The target was the bacterial UPF0213 protein Spro_0507. Its binding site centred on a largely hydrophobic stretch of strand, bordered by helices and loops.

Target sequence: MTEILPTWHLYMLRMPSGMLYTGITTDVTRRLAQHQAGKGAKALRGKGQLVLAFHCQAGDRSKALRLEYRVKQLSKTQKERLVSHPPLSLDYLLPDVAVKAG

The starting design was a 94-residue minibinder: QSFSLSSLSSSEARRIQERLKSRVRINLEAAGQAKGSRRKKERFARRVVRMALRMFSSTGFSEEEILRQLISNVRRMNNPSKELFISVVRRRLQ

Predicted complex (target, then binder):
Amino acid sequence: MTEILPTWHLYMLRMPSGMLYTGITTDVTRRLAQHQAGKGAKALRGKGQLVLAFHCQAGDRSKALRLEYRVKQLSKTQKERLVSHPPLSLDYLLPDVAVKAG
Amino acid sequence: QSFSLSSLSSSEARRIQERLKSRVRINLEAAGQAKGSRRKKERFARRVVRMALRMFSSTGFSEEEILRQLISNVRRMNNPSKELFISVVRRRLQ
């Protein structure tokens, strides 16, 4: 029987203002509920109902942390592109995993 | 330059569709537990619809195809907000 390891996810939440928030978690449903209840990130308190606009598997915790850092460095335009043209994987954002883009 | 954006493989389309189903479920679960007026819940539902349309914008599916898939996915959910969500989607289809 294979041991089950937690899979981390990267997600982005859209605020009613149109702004995007980036985070990682092992349980997107639970984390969204925490944010909606005002028990999560301080930046999201009082911002209205949050919409999950993007999420994808990010692998183990180490990879997810690296992806979170890279995604937070993206411009708003680049983040909006992830929402409108969601890739199957974010591996291209990591230098040691990235291959040439076509 | 000419690029084919309609060339998603069956496995890629299936993965994207599973992500849509999961993402819609998570959003509707949050709305189903939130207190608020019908008008506030309808605004939230319209935002979820817009999110779904954006997610599929690169796939070549028409807006109508995406909206019909949303109804199909949501009808199978055990969620107190599903009928309101379906009504919002149907109004957009008309």
């Amino acid at each position: 029987m294979t041991e089950i390891l937690p899979t981390w996810h990267l997600y982005m939440l859209r605020m009613p203002s149109g702004m995007l928030y980036t985070g990682i978690t092992t349980d997107v449903t639970r984390r969204l509920a925490q944010h909606q209840a005002g028990k999560g990130a301080k930046a999201l308190r009082g911002k209205g109902q949050l919409v999950l606009a993007f999420h994808c598997q990010a692998g183990d915790r180490s990879k997810a942390l690296r992806l979170e850092y890279r995604v937070k460095q993206l411009s708003k335009t680049q983040k909006e592109r992830l929402v409108s043209h969601p890739p199957l994987s974010l591996d291209y954002l990591l230098p040691d995993v990235a291959v040439k883009a076509g | 330059q000419s690029f084919s954006l309609s060339s998603l493989s069956s496995s890629e389309a299936r993965r994207i569709q599973e992500r849509l189903k999961s993402r819609v479920r998570i959003n509707l679960e949050a709305a189903g537990q939130a207190k608020g007026s019908r008008r506030k819940k309808e605004r939230f539902a319209r935002r979820v619809v817009r999110m779904a349309l954006r997610m599929f914008s690169s796939t070549g599916f028409s807006e109508e195809e995406i909206l019909r898939q949303l109804i199909s996915n949501v009808r199978r959910m055990n969620n107190p907000s599903k009928e309101l969500f379906i009504s919002v989607v149907r109004r957009r289809l008309q």

The binder's first and second helices faced the target strand from V51 to C56. All structures and binding effects here were computed rather than measured, and may be mistaken.

## Round 1: position 31

A31→M was predicted to be neutral, and the working design was kept. The binder's A31, in the first helix, had only grazed target Q49, and methionine found no lasting partner. Hydrogen bonds appeared elsewhere, including from binder S22 to target H55, but brought no net advantage.

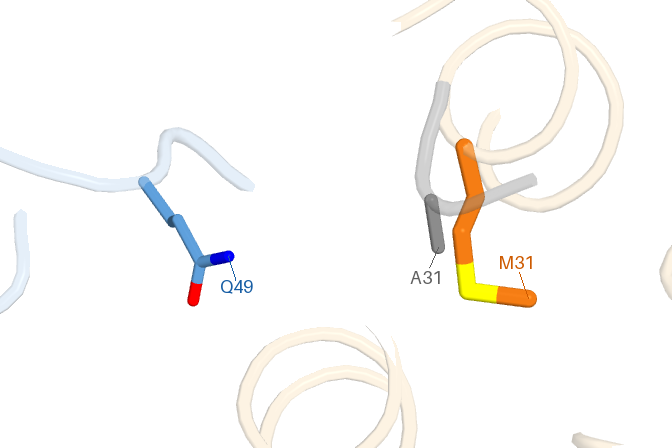
A31→M near target Q49, with the old side chain in gray, the new one in orange and target residues in blue. Each close-up shows one of several predicted models, with close polar atoms joined by dashes; the discussion ignores those that don't recur across predictions.

## Round 2: positions 19 and 51

R19→K + M51→L sharply reduced predicted binding. The binder's R19, in the first helix, had hydrogen-bonded to the backbone of target P87 and L88, while M51, in the second, lay against target V51. The variant could not be placed reliably. Lysine cannot bridge backbone oxygens as readily as arginine, but the leucine could also have been responsible.

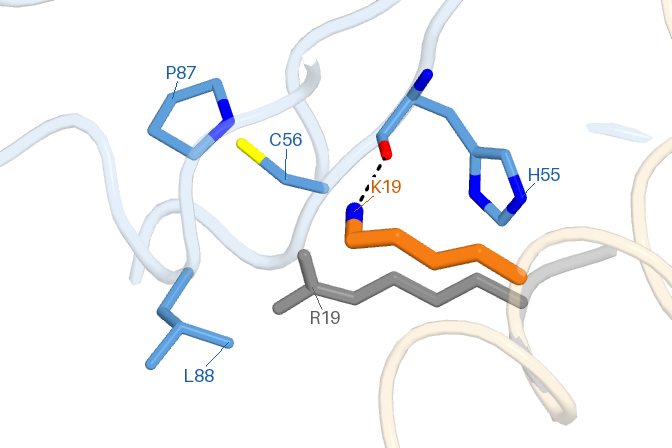
R19→K beside target H55, C56, P87 and L88.

## Round 3: position 27

Predicted affinity was much lower with N27→D. The binder's N27, in the first helix, had rested against target V51 and L52 and hydrogen-bonded to the L52 backbone. With aspartate, the binding arrangement became uncertain. Aspartate keeps asparagine's shape but cannot donate a hydrogen bond, and its charge probably suited these hydrophobic neighbours poorly.

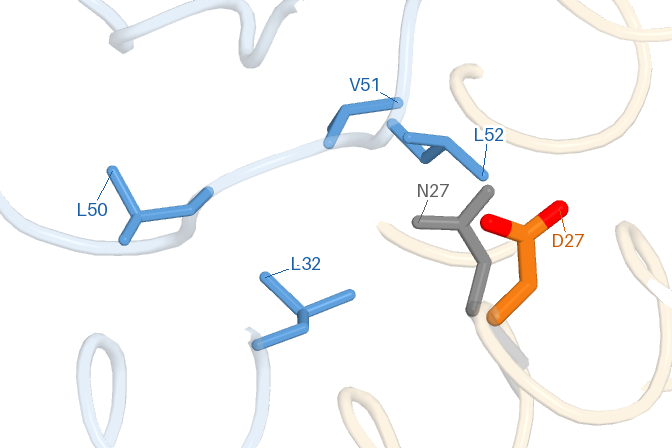
N27→D beside target L32, L50, V51 and L52.

## Round 4: positions 26 and 29

I26→A + E29→K was far inferior by the score. In the binder's first helix, I26 had nestled against target T29 and L52, whereas E29 only brushed target T29. No dependable complex emerged, and this pair alone could not separate the smaller side chain from the charge reversal.

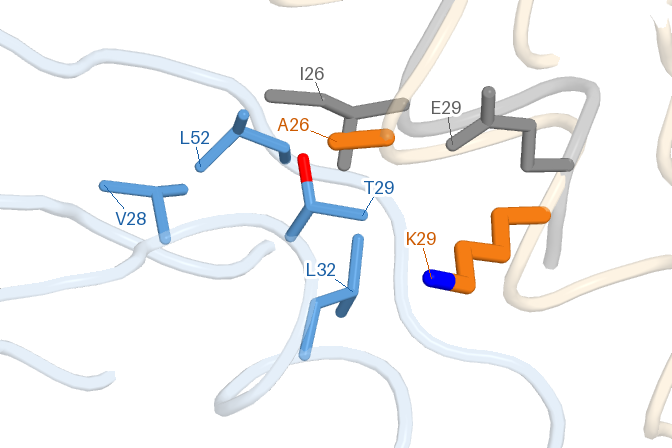
I26→A + E29→K near target V28, T29, L32 and L52.

## Round 5: position 26

I26→A alone was predicted to be strongly deleterious, again leaving the binder's placement unresolved. The previous round's loss therefore did not require the charge reversal. Alanine was probably too short to cover target L52 and T29 as isoleucine had.

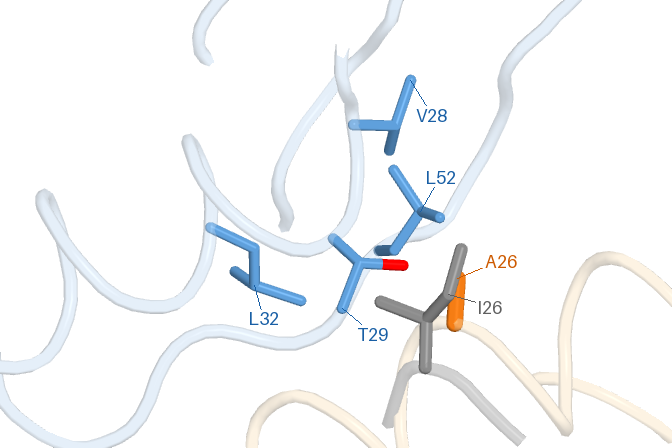
I26→A facing target V28, T29, L32 and L52.

## Round 6: positions 44 and 57

F44→A + S57→A, both in the second helix, was predicted to diminish binding. The binder's F44 ring had covered target Q49 and V51, but alanine scarcely reached Q49. Binder position 57 lost only a faint contact with target S84. Removing the ring seemed the likelier cause, although neither change was tested alone.

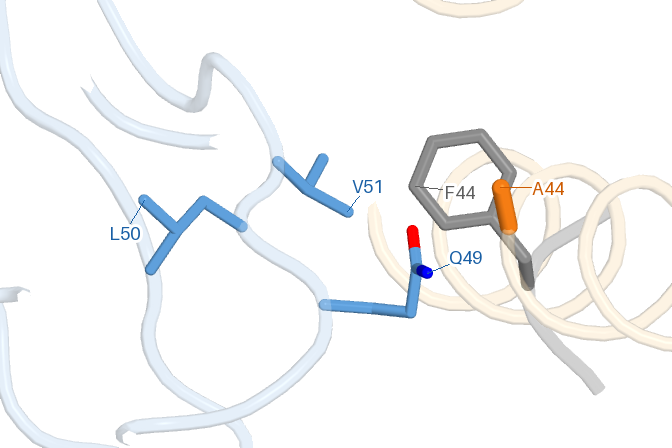
F44→A beside target Q49, L50 and V51.

## Round 7: positions 27 and 47

With N27→T + R47→K, predicted binding was greatly reduced. The binder's N27 had bonded to the backbone of target L52, while R47, in the second helix, lay against target P16 and bonded to the Q49 backbone. The variant had no trustworthy placement. Both replacements can donate hydrogen bonds, but their shorter reach may have prevented these particular ones.

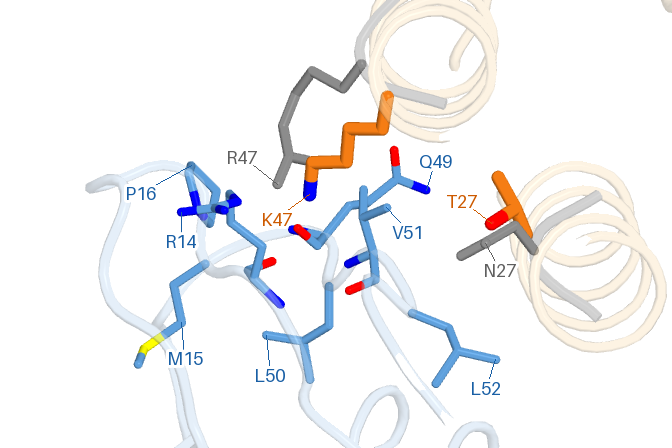
N27→T + R47→K laid onto the earlier design's pose, near target P16, Q49, V51 and L52.

## Round 8: positions 16 and 27

I16→S + N27→M was predicted to diminish binding severely, and the complex was poorly defined. The binder's I16, in the first helix, had no persistent target contact, while methionine could not reproduce N27's hydrogen bond to target L52. This fitted a need for asparagine at binder position 27, though an effect of serine on the helix remained possible.

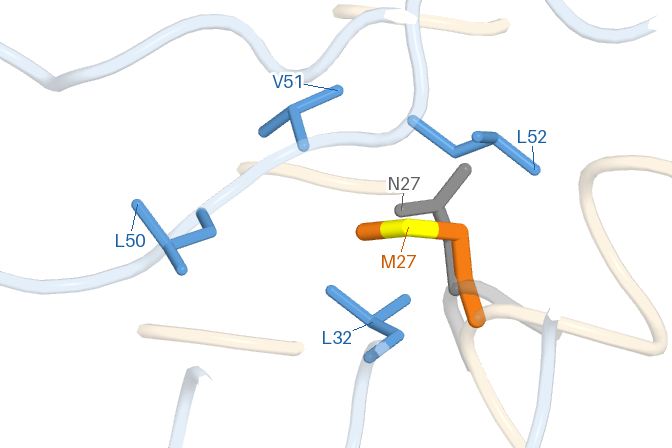
N27→M beside target L32, L50, V51 and L52.

## Round 9: position 26

I26→S gave a much lower predicted affinity, with no reliable binding arrangement. Like alanine, serine removed most of the binder side chain that had met target T29 and L52. Its hydroxyl apparently offered no substitute for that hydrophobic packing.

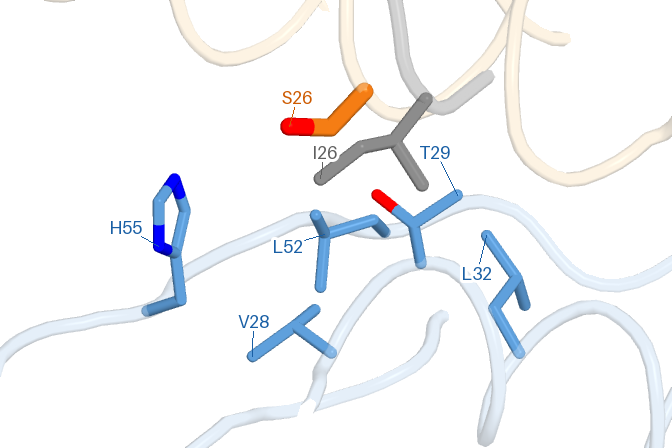
I26→S facing target V28, T29, L32, L52 and H55.

## Round 10: position 47

R47→Y was inferior by the score. The binder's arginine had combined a flexible stem against target P16 with a hydrogen bond to the Q49 backbone. The tyrosine variant's position on the target was uncertain, but a rigid ring plausibly could not do both jobs.

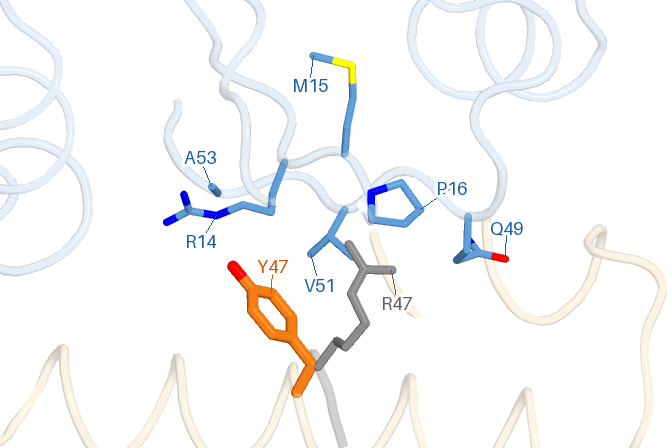
R47→Y near target R14, P16, Q49 and V51.

## Round 11: position 51

Predicted binding was reduced by M51→Y. The binder's methionine had touched target V51, whereas tyrosine leaned on target A53 and V83. The new contacts apparently did not make up for the old, suggesting that a bulky ring fitted this spot less well than a flexible chain.

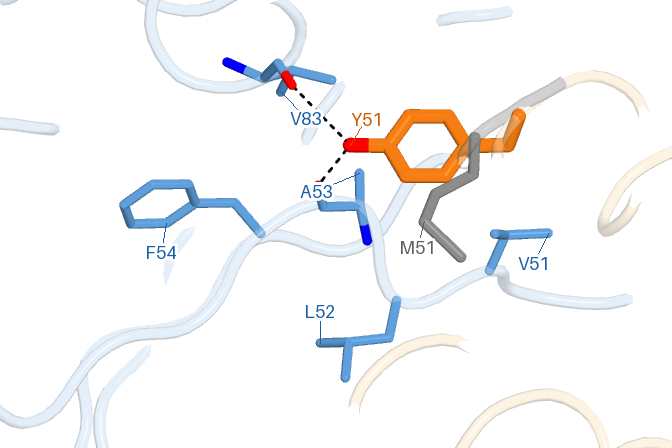
M51→Y beside target V51, A53 and V83.

## Round 12: position 23

R23→I was predicted to boost binding greatly, and the variant became the working design. The binder's R23, in the first helix, had lain against target F54 and H55 and hydrogen-bonded to the side chain and backbone of H55. Isoleucine gave up those bonds and settled against target L52, A53 and F54, while binder S22 gained a hydrogen bond to target H55. A compact hydrophobic group probably suited this patch better than a charged one that is costly to remove from water.

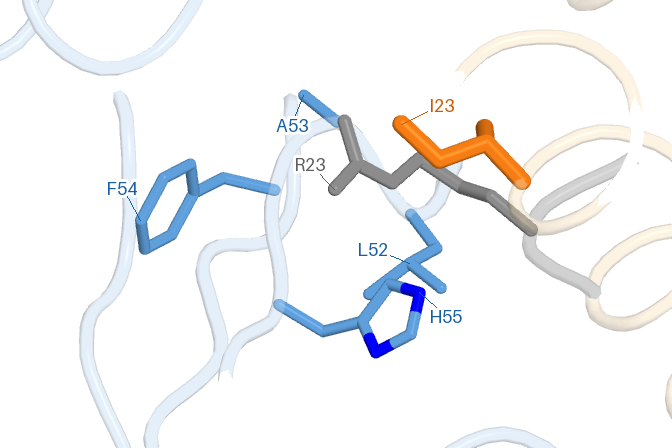
R23→I beside target L52, A53, F54 and H55.

## Round 13: positions 51 and 55

M51→Q + M55→Q was superior by the score, and both changes joined I23 in the working design. In the binder's second helix, Q51 kept the contacts that methionine had by then with target V51 and A53, and added a hydrogen bond to target R14. Binder M55 had lacked a steady partner, but Q55 touched target V83 and bonded to the backbone of A53 and V83. Glutamine's slender stem and polar tip seemed suited to this mixed surface, though neither change could be credited separately.

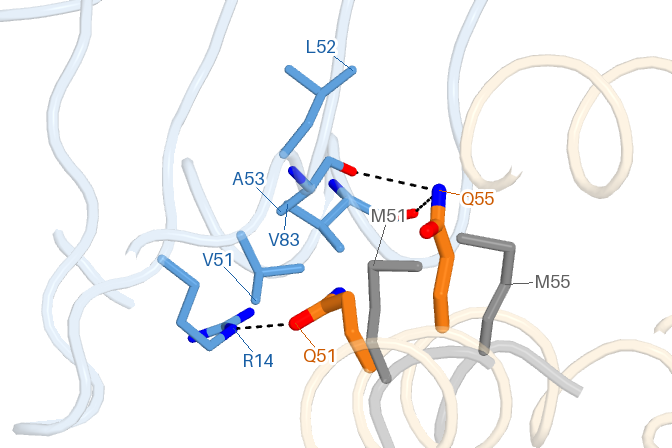
M51→Q + M55→Q near target R14, V51, A53 and V83.

## Round 14: position 48

V48→Y was predicted to be highly deleterious. The binder's V48, in the second helix, had touched target V51, and tyrosine still did. Elsewhere, binder E12 and I16 gained contact with target L88, while binder I26 lost target T29 and H55. These shifts did not clearly explain the result, though the large ring may have crowded the interface or the binder's own helices.

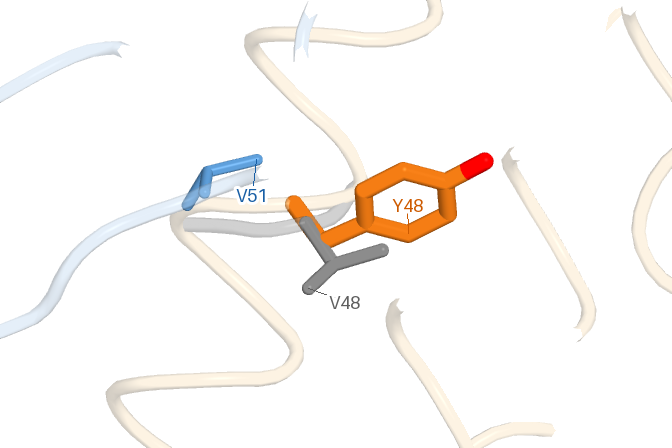
V48→Y beside target V51.

## Round 15: position 48

Predicted affinity was far lower with V48→A, and the binder could not be positioned with confidence. Alanine probably left a gap where valine had met target V51. Together with the tyrosine result, this suggested a space closely matched to valine's size.

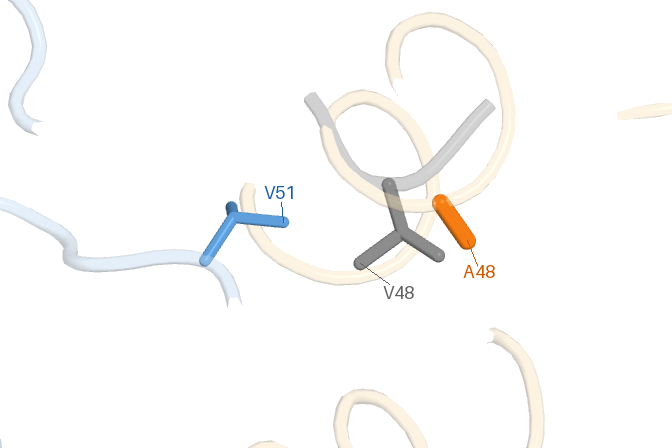
V48→A laid onto the earlier design's pose, beside target V51.

## Round 16: position 31

A31→L was predicted to be beneficial and was carried into the working design. The binder's alanine had been skimming target Q36, and leucine made no sustained target contact. Binder E12 and I16 reached target L88, but the same shifts had accompanied V48→Y, so the contacts did not explain the gain. An effect within the binder was possible, although methionine here had been neutral in the starting design.

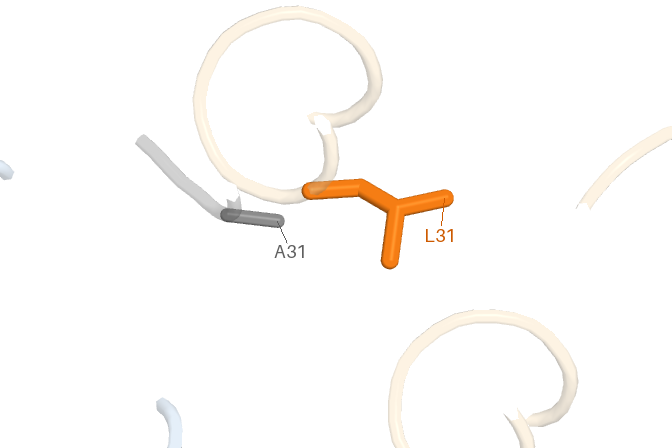
A31→L with the old binder laid onto the new pose and no target residue close enough to be drawn.

## Round 17: position 26

I26→M was far inferior by the score and was not kept. The binder's isoleucine had touched target L52, and methionine extended to target V28 and H55 as well. Meanwhile binder E12 and I16 lost target L88, and binder R19 no longer lay against target H55. The longer chain may have tilted the binder. With the alanine and serine results, this suggested that isoleucine's shape mattered as well as its hydrophobicity.

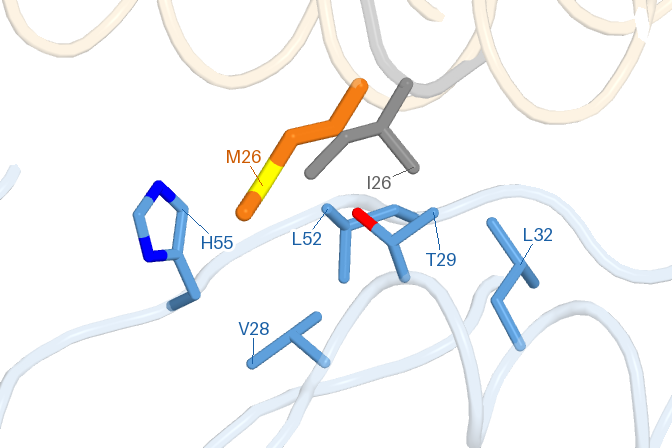
I26→M facing target V28, T29, L32, L52 and H55.

## The resulting design

The best design overall came from round 16 and carried R23→I + A31→L + M51→Q + M55→Q. It was far superior to the start by the score, and its interface was predicted with confidence.

Final sequence: QSFSLSSLSSSEARRIQERLKSIVRINLEALGQAKGSRRKKERFARRVVRQALRQFSSTGFSEEEILRQLISNVRRMNNPSKELFISVVRRRLQ

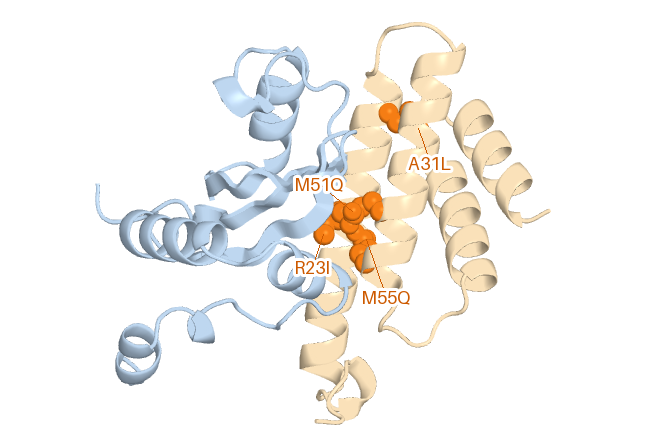
The whole final complex, with the target in pale blue, the binder in pale orange and side chains that differ from the start as orange spheres.

## What the target wants

The predictions favored compact hydrophobic side chains over the target strand: isoleucine at binder positions 23 and 26 against target L52 and its neighbours, and valine at binder position 48 near target V51. Binder F44 also covered V51, though its role was tested only in a paired change.

Around this core, they favored polar side chains that reached the target's backbone: binder N27 to L52, R47 to Q49 and, less directly tested, R19 to P87 and L88. Glutamines at binder positions 51 and 55 were favored as a pair, although in the final model Q51 bonded to the backbone of target A53 and Q55 had no steady contact. Leucine was preferred at binder position 31 for reasons that remained unclear.

The binder changes to avoid, by these predictions, were shrinking or lengthening positions 26 and 48, placing charge at 23 or 27, and introducing tyrosine at 47, 48 or 51. Additional contacts alone did not ensure better predicted binding.